# Mutations at a nanobody interface with a replication-relaxation family protein

A lone cysteine, set in a short loop, marks the site studied here on a replication-relaxation family protein from Gammaproteobacteria. Around it lie helices bearing charged side chains and largely hydrophobic strands. The binder is a 122-residue nanobody. All structures and binding effects come from computation and may be mistaken.

Target sequence: MTLEQYNVSHAKRQARNAEKTRLTLRWLREELCSTAELVARRLGIAAVQPVYRFLDSLVAKGLLVRAKYPVDGRQVSVWGLTPHGVAFSLGSPQNSEKIVR

Starting nanobody: QVQLQESGGGLVQAGGSLRLSCAASGNTSGIYYMGWYRQAPGKEREFVAGISIFGLTNYADSVKGRFTISRDNAKNTVYLQMNSLKPEDTAVYYCAVRKLGRYYSSGRVDYWGQGTQVTVSS

Residues are numbered sequentially along each chain, without an antibody numbering scheme. Mutations are always in the binder, and each variant is compared with the baseline, the best design up to that point.

## 1. Tyr32 to Ser and Arg98 to Ala

Tyr32 in CDR1 rests on the target's Cys33, while Arg98 in CDR3 forms a salt bridge and a backbone hydrogen bond with the target's Glu31. Shortening both is predicted to be damaging. No reliable pose emerges, perhaps because a packing surface and a charge pair disappear together.

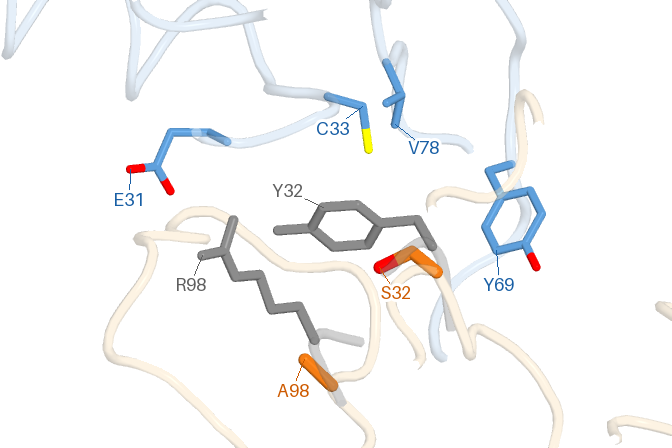
Tyr32 to Ser and Arg98 to Ala near target Glu31 and Cys33, with old side chains gray, new ones orange and target residues blue. Only one of the repeated predictions is pictured each time, with dashes for its possible hydrogen bonds; only those that persist from model to model count as bonds in the text.

## 2. Tyr33 to Arg

Tyr33 in CDR1 lies against the target's Leu32. With arginine here, predicted binding is improved, and this variant becomes the baseline. Arg33 keeps the leucine contact, and its charge may suit the neighboring target residues Glu30 and Glu31. The gain comes although binder Arg98 loses its backbone hydrogen bond and binder Arg102 its salt bridge to the target's Asp72.

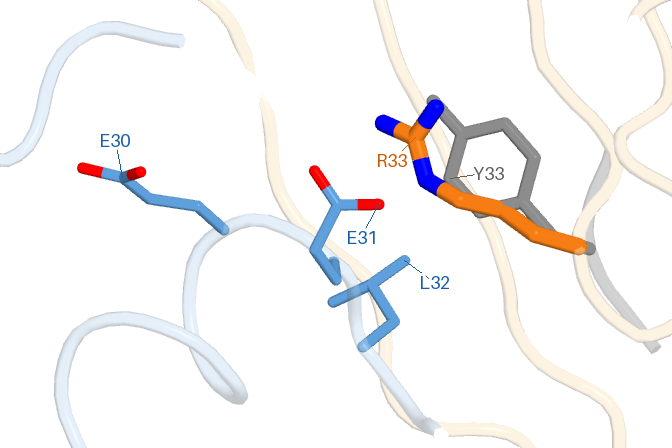
Tyr33 to Arg beside target Glu30, Glu31 and Leu32.

## 3. Arg33 to Met and Gly107 to Trp

Arg33 contacts the target's Leu32, and Gly107 in CDR3 grazes its Leu38. Predicted binding is reduced. Methionine preserves the packing, while tryptophan makes only marginal contact despite its size. The lost charge or the added bulk could be responsible.

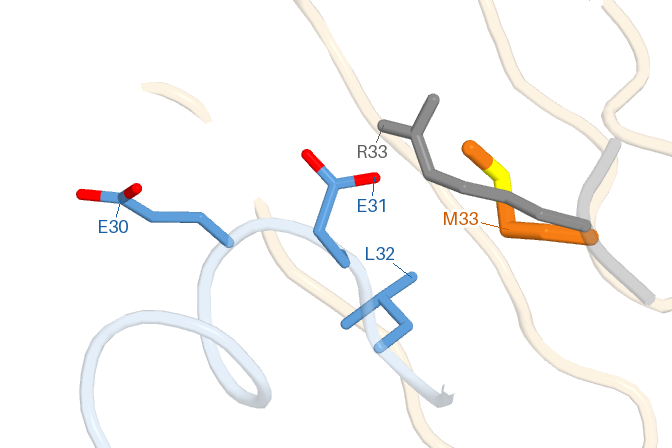
Arg33 to Met beside target Glu30, Glu31 and Leu32.

## 4. Ser52 to Arg and Ser105 to Ala

Ser52 in CDR2 sits against the target's Leu32 and Cys33, whereas Ser105 in CDR3 only brushes its Glu37 and Arg41. The pair is predicted to be severely damaging, and the binder cannot be placed with confidence. Crowding by the long arginine is plausible, but its effect is not separated from that of the alanine.

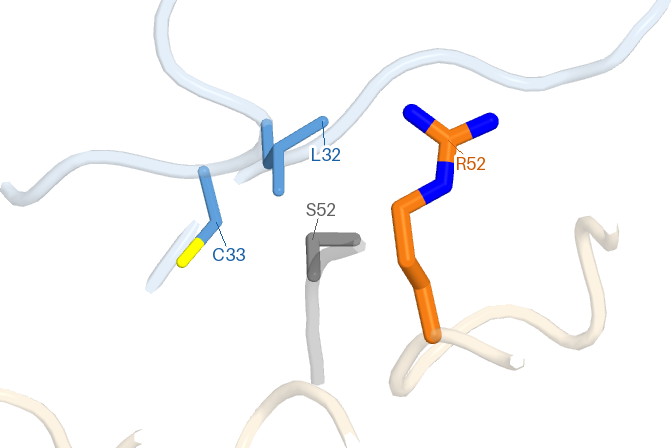
Ser52 to Arg at target Leu32 and Cys33.

## 5. Phe54 to Leu and Leu56 to Ser

In CDR2, Phe54 covers the target's Cys33 and two strand segments, Val65 to Ala67 and Val78 to Gly80. Leu56 meets the target's Leu32, Leu81 and Val86. The combination is predicted to be advantageous and enters the baseline.

Leu54 retains only Cys33 and Val78, and Ser56 scarcely reaches Leu32. Binder Leu100 also leaves the target's Val71 and Val76. These diminished contacts do not explain the gain, though smaller side chains might let CDR2 settle with less strain.

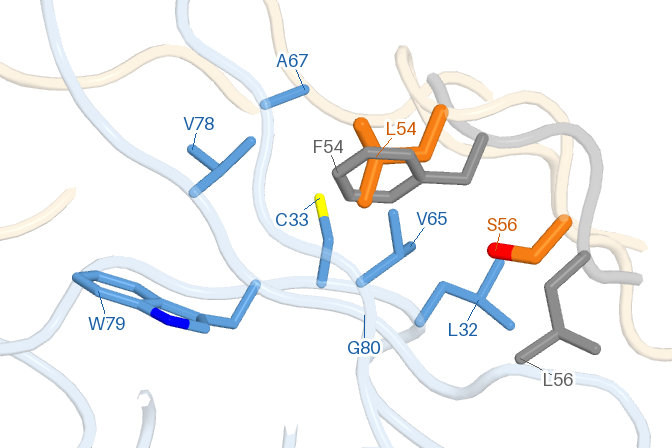
Phe54 to Leu and Leu56 to Ser near target Leu32, Cys33, Val65 and Val78.

## 6. Gly30 to Ser and Arg102 to Lys

Gly30 in CDR1 lightly touches the target's Tyr69 and Val71, and Arg102 in CDR3 has no stable partner. Predicted binding is improved, so both mutations are carried forward.

The pose shifts, with Ser30 resting on Val71. Lys102 lies along the target's Asp72 and Arg74, hydrogen bonding to the backbone of the former and, through its own backbone, to the latter. Binder Arg33 gains hydrogen bonds to the backbone of the target's Glu30 and Glu31, and binder Leu100 regains Val71. The benefit probably reflects a better seating of the whole interface.

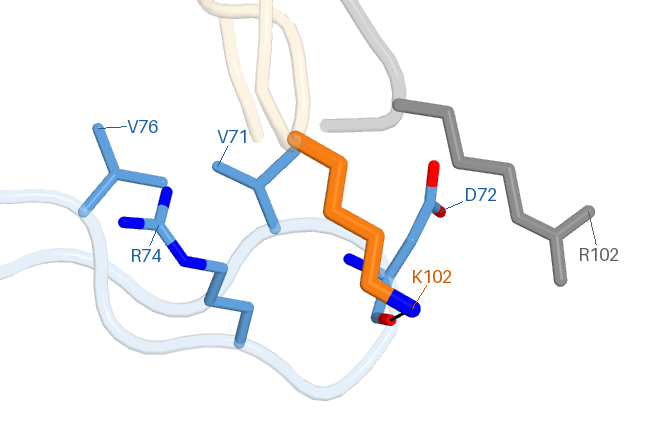
Arg102 to Lys near target Asp72 and Arg74, with the old binder laid onto the new pose.

## 7. Thr57 to Leu and Tyr103 to Asp

Thr57 in CDR2 skims the target's Leu32, and Tyr103 in CDR3 leans on its Arg74. Here predicted binding is sharply reduced. Leu57 remains peripheral, and Asp103 finds no lasting contact, although it could in principle pair with arginine. Losing the ring may matter, as may lost hydrogen bonds from binder Arg33 and Asn58.

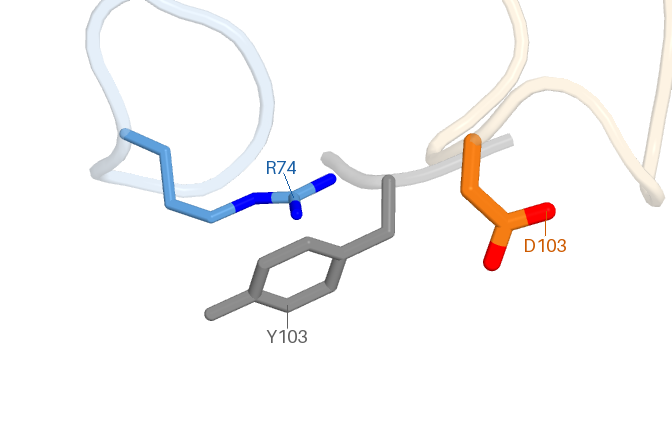
Tyr103 to Asp near target Arg74.

## 8. Gly107 to Lys

Gly107 makes glancing contact with the target's Glu31 and Leu38. Lysine is predicted to be highly damaging. It forms no steady contact, the pose moves, and binder Lys102 releases the target's Asp72. CDR3 may depend on glycine's small size or backbone freedom, which would also fit the tryptophan in variant 3.

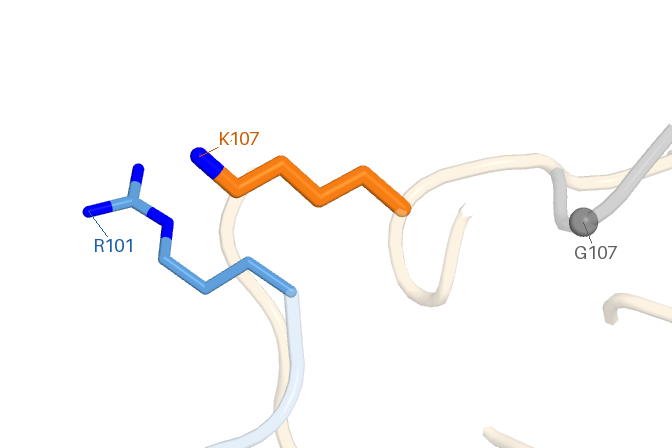
Gly107 to Lys with target Arg101, the old binder laid onto the new pose.

## 9. Tyr103 to Phe and Tyr104 to Phe

Tyr103 contacts the target's Arg74, while Tyr104 both lies against and hydrogen bonds to its Arg41. Without the two hydroxyls, predicted binding is greatly reduced. Phe104 stays on Arg41 but loses the hydrogen bond, and Phe103 leaves Arg74. At least one hydroxyl probably helps position CDR3 on this charged surface.

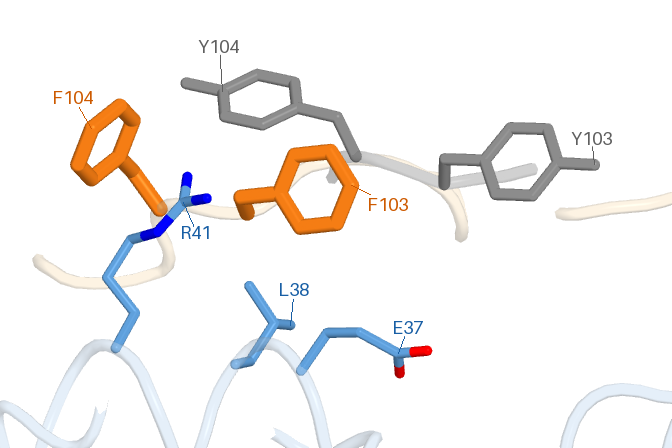
Tyr103 to Phe and Tyr104 to Phe near target Glu37, Leu38 and Arg41, with the old binder laid onto the new pose.

## 10. Ser52 to Phe and Ser106 to Tyr

Ser52 adjoins the target's Leu32 and Cys33, and Ser106 in CDR3 sits at the fringe of its Leu38 and Arg41. Introducing both rings is predicted to be severely damaging. No credible pose results, and either ring could obstruct close approach.

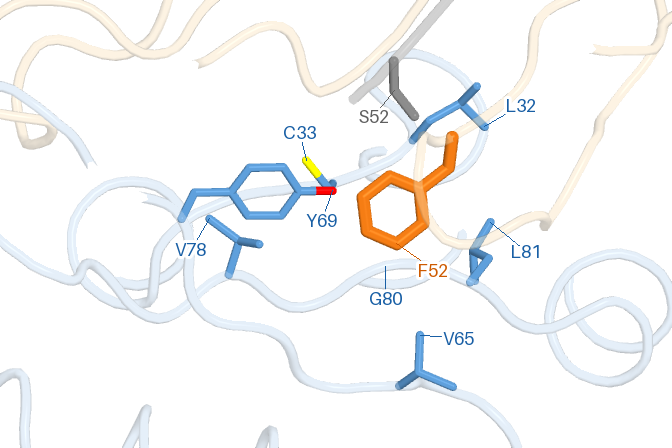
Ser52 to Phe near target Leu32, Cys33 and Val78.

## 11. Lys102 to Arg

Lys102 packs and hydrogen bonds along the target's Asp72 and Arg74. Restoring arginine is predicted to be tolerated, with binding essentially unchanged, and the baseline keeps lysine. Arginine reproduces the same contacts, so either long, basic side chain seems to serve. Because this variant differs from variant 5 only by Ser30, the serine probably accounts for the gain in variant 6.

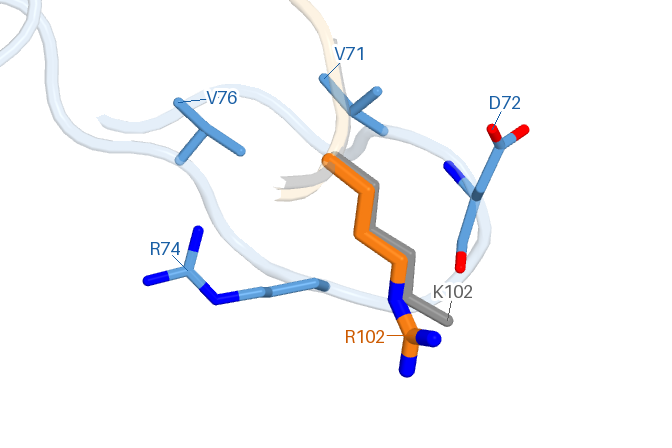
Lys102 to Arg beside target Asp72 and Arg74.

## 12. Ile53 to Tyr and Asn58 to Trp

In CDR2, Ile53 meets the target's Tyr69. Asn58 touches the target's Leu32 and hydrogen bonds to the backbone of its Arg29 and Glu30. Predicted binding is drastically reduced, with no dependable pose. Both replacements add bulk, and tryptophan is unlikely to reproduce the compact amide's hydrogen bonds.

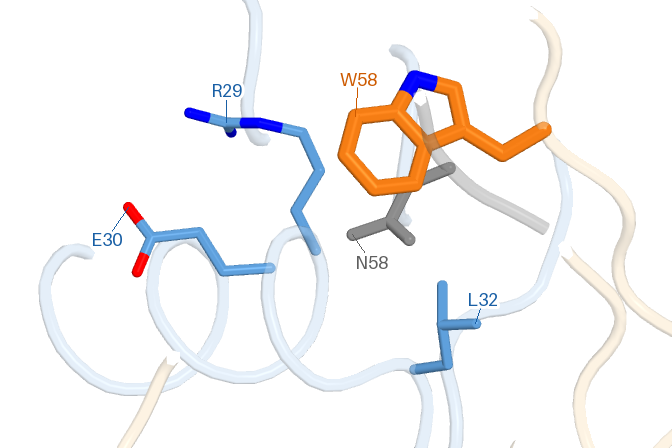
Asn58 to Trp near target Arg29, Glu30 and Leu32.

## 13. Tyr32 to Ile

Tyr32 lies on the target's Cys33. Isoleucine is predicted to be strongly damaging. It still reaches the cysteine, but the pose shifts, breaking hydrogen bonds from binder Arg33 and Lys102. Together with variant 1, this suggests that the ring's shape helps orient the binder in a way that hydrophobicity alone cannot.

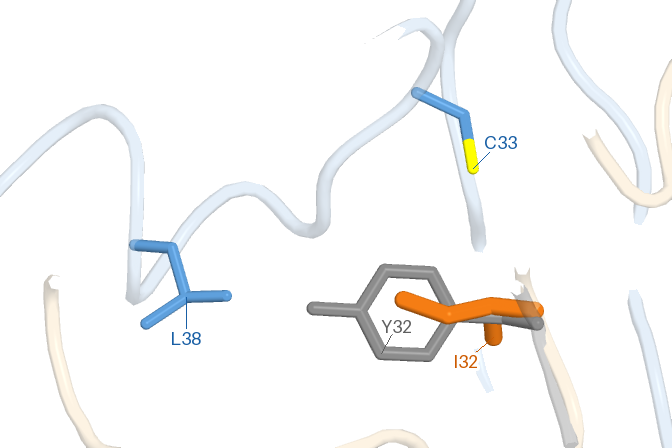
Tyr32 to Ile near target Cys33 and Leu38.

## 14. Ser52 to Phe

Ser52, against the target's Leu32 and Cys33, is now mutated alone. Predicted binding is greatly reduced, and no convincing pose is found. Phenylalanine therefore suffices for a loss like that in variant 10. With the arginine of variant 4, the result points to a space too tight for large side chains.

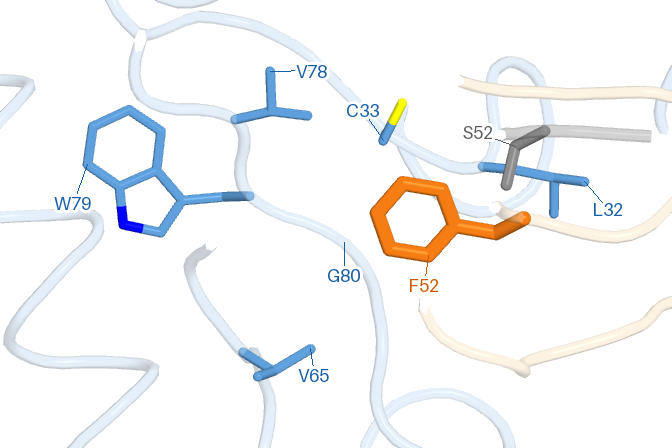
Ser52 to Phe near target Leu32, Cys33, Val65 and Trp79.

## 15. Ile53 to Val and Gly107 to Asp

Ile53 rests on the target's Tyr69, and Gly107 lies at the edge of its Glu31 and Leu38. The pair is predicted to be highly damaging. Val53 keeps its contact, Asp107 has no steady partner, and binder Lys102 again loses the target's Asp72. The resemblance to variant 8 suggests a need for glycine, although valine may contribute.

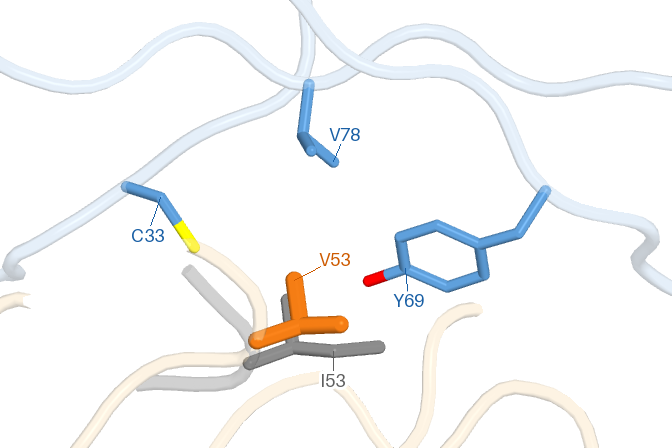
Ile53 to Val near target Cys33, Tyr69 and Val78.

## 16. Leu100 to Tyr

Leu100 in CDR3 fits among the target's Tyr69, Val71, Val76 and Val78. With tyrosine, predicted binding is markedly reduced. The ring keeps only Val78 of this group and lies against the target's Thr35 and Leu38 instead, while binder Lys102 loses the target's Asp72. The hydrophobic patch appears to suit leucine's shape better.

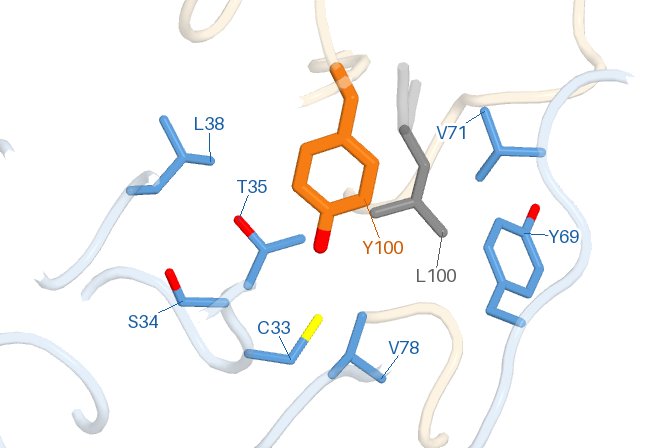
Leu100 to Tyr among target Thr35, Leu38, Tyr69, Val71 and Val78.

## 17. Ile53 to Val and Tyr104 to Phe

Ile53 contacts the target's Tyr69, and Tyr104 packs and hydrogen bonds with its Arg41. These conservative mutations are predicted to be strongly damaging. Val53 stays on Tyr69, but Phe104 disengages and binder Arg33 loses both backbone hydrogen bonds. The missing hydroxyl is a plausible cause, as in variant 9, though neither mutation is tested alone.

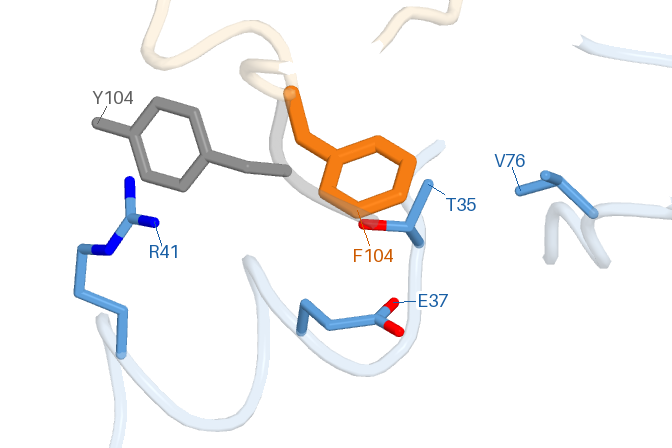
Tyr104 to Phe near target Glu37 and Arg41.

## 18. Asn58 to Arg and Leu100 to Ile

Asn58 hydrogen bonds to the backbone of the target's Arg29 and Glu30, and Leu100 occupies the hydrophobic strand patch. Predicted binding is sharply reduced. Arg58 lies on the target's Glu30 and Leu32 without those bonds, and Ile100 gives up the target's Val71 and Val78 while gaining its Thr35. Binder Arg33 and Arg108 gain salt bridges to the target's Glu31, which apparently cannot offset the lost backbone bonds and altered packing.

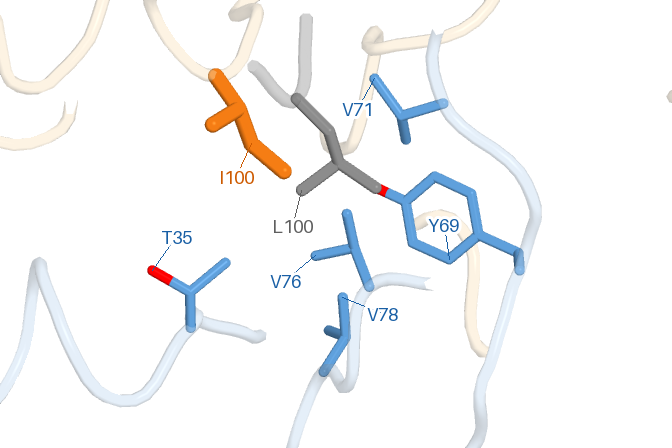
Leu100 to Ile among target Thr35, Tyr69, Val71, Val76 and Val78.

## The resulting design

Variant 6 is the best overall, carrying Gly30 to Ser, Tyr33 to Arg, Phe54 to Leu, Leu56 to Ser and Arg102 to Lys. Its interface is modelled with confidence, and predicted binding is greatly improved over the start.

Final nanobody: QVQLQESGGGLVQAGGSLRLSCAASGNTSSIYRMGWYRQAPGKEREFVAGISILGSTNYADSVKGRFTISRDNAKNTVYLQMNSLKPEDTAVYYCAVRKLGKYYSSGRVDYWGQGTQVTVSS

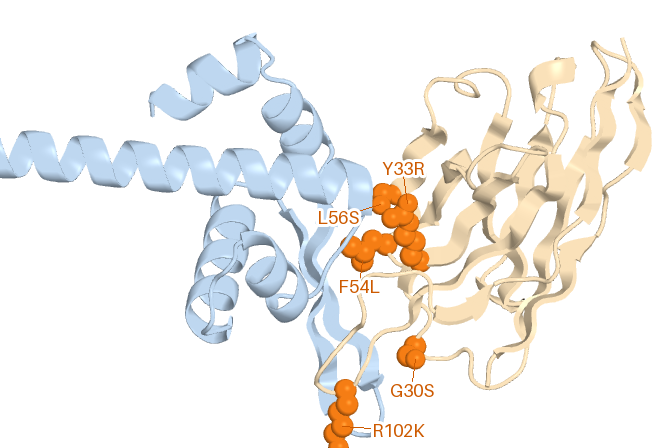
The final complex, with the target pale blue, the binder pale orange and side chains that differ from the start as orange spheres.

## What the predictions favor

Around the target's Leu32 and Cys33, the predictions favor a binder with tyrosine at 32, a small residue at 52, and leucine at 54 paired with serine at 56. The target's backbone from Arg29 to Glu31 suits hydrogen bond donors, supplied by binder Arg33 and Asn58, while binder Arg98 pairs with the Glu31 side chain.

The target's hydrophobic strands are best matched by binder Leu100, with Ile53 and Ser30 alongside. Lysine or arginine at binder position 102 fits the target's Asp72 and Arg74. Tyrosines at 103 and 104 are favored against the target's Arg74 and Arg41, though the evidence comes from paired mutations.

The predictions argue most clearly against bulk at binder position 52, replacing Gly107, and reshaping Tyr32 or Leu100. They reward close fit and backbone hydrogen bonds more than larger side chains or additional salt bridges.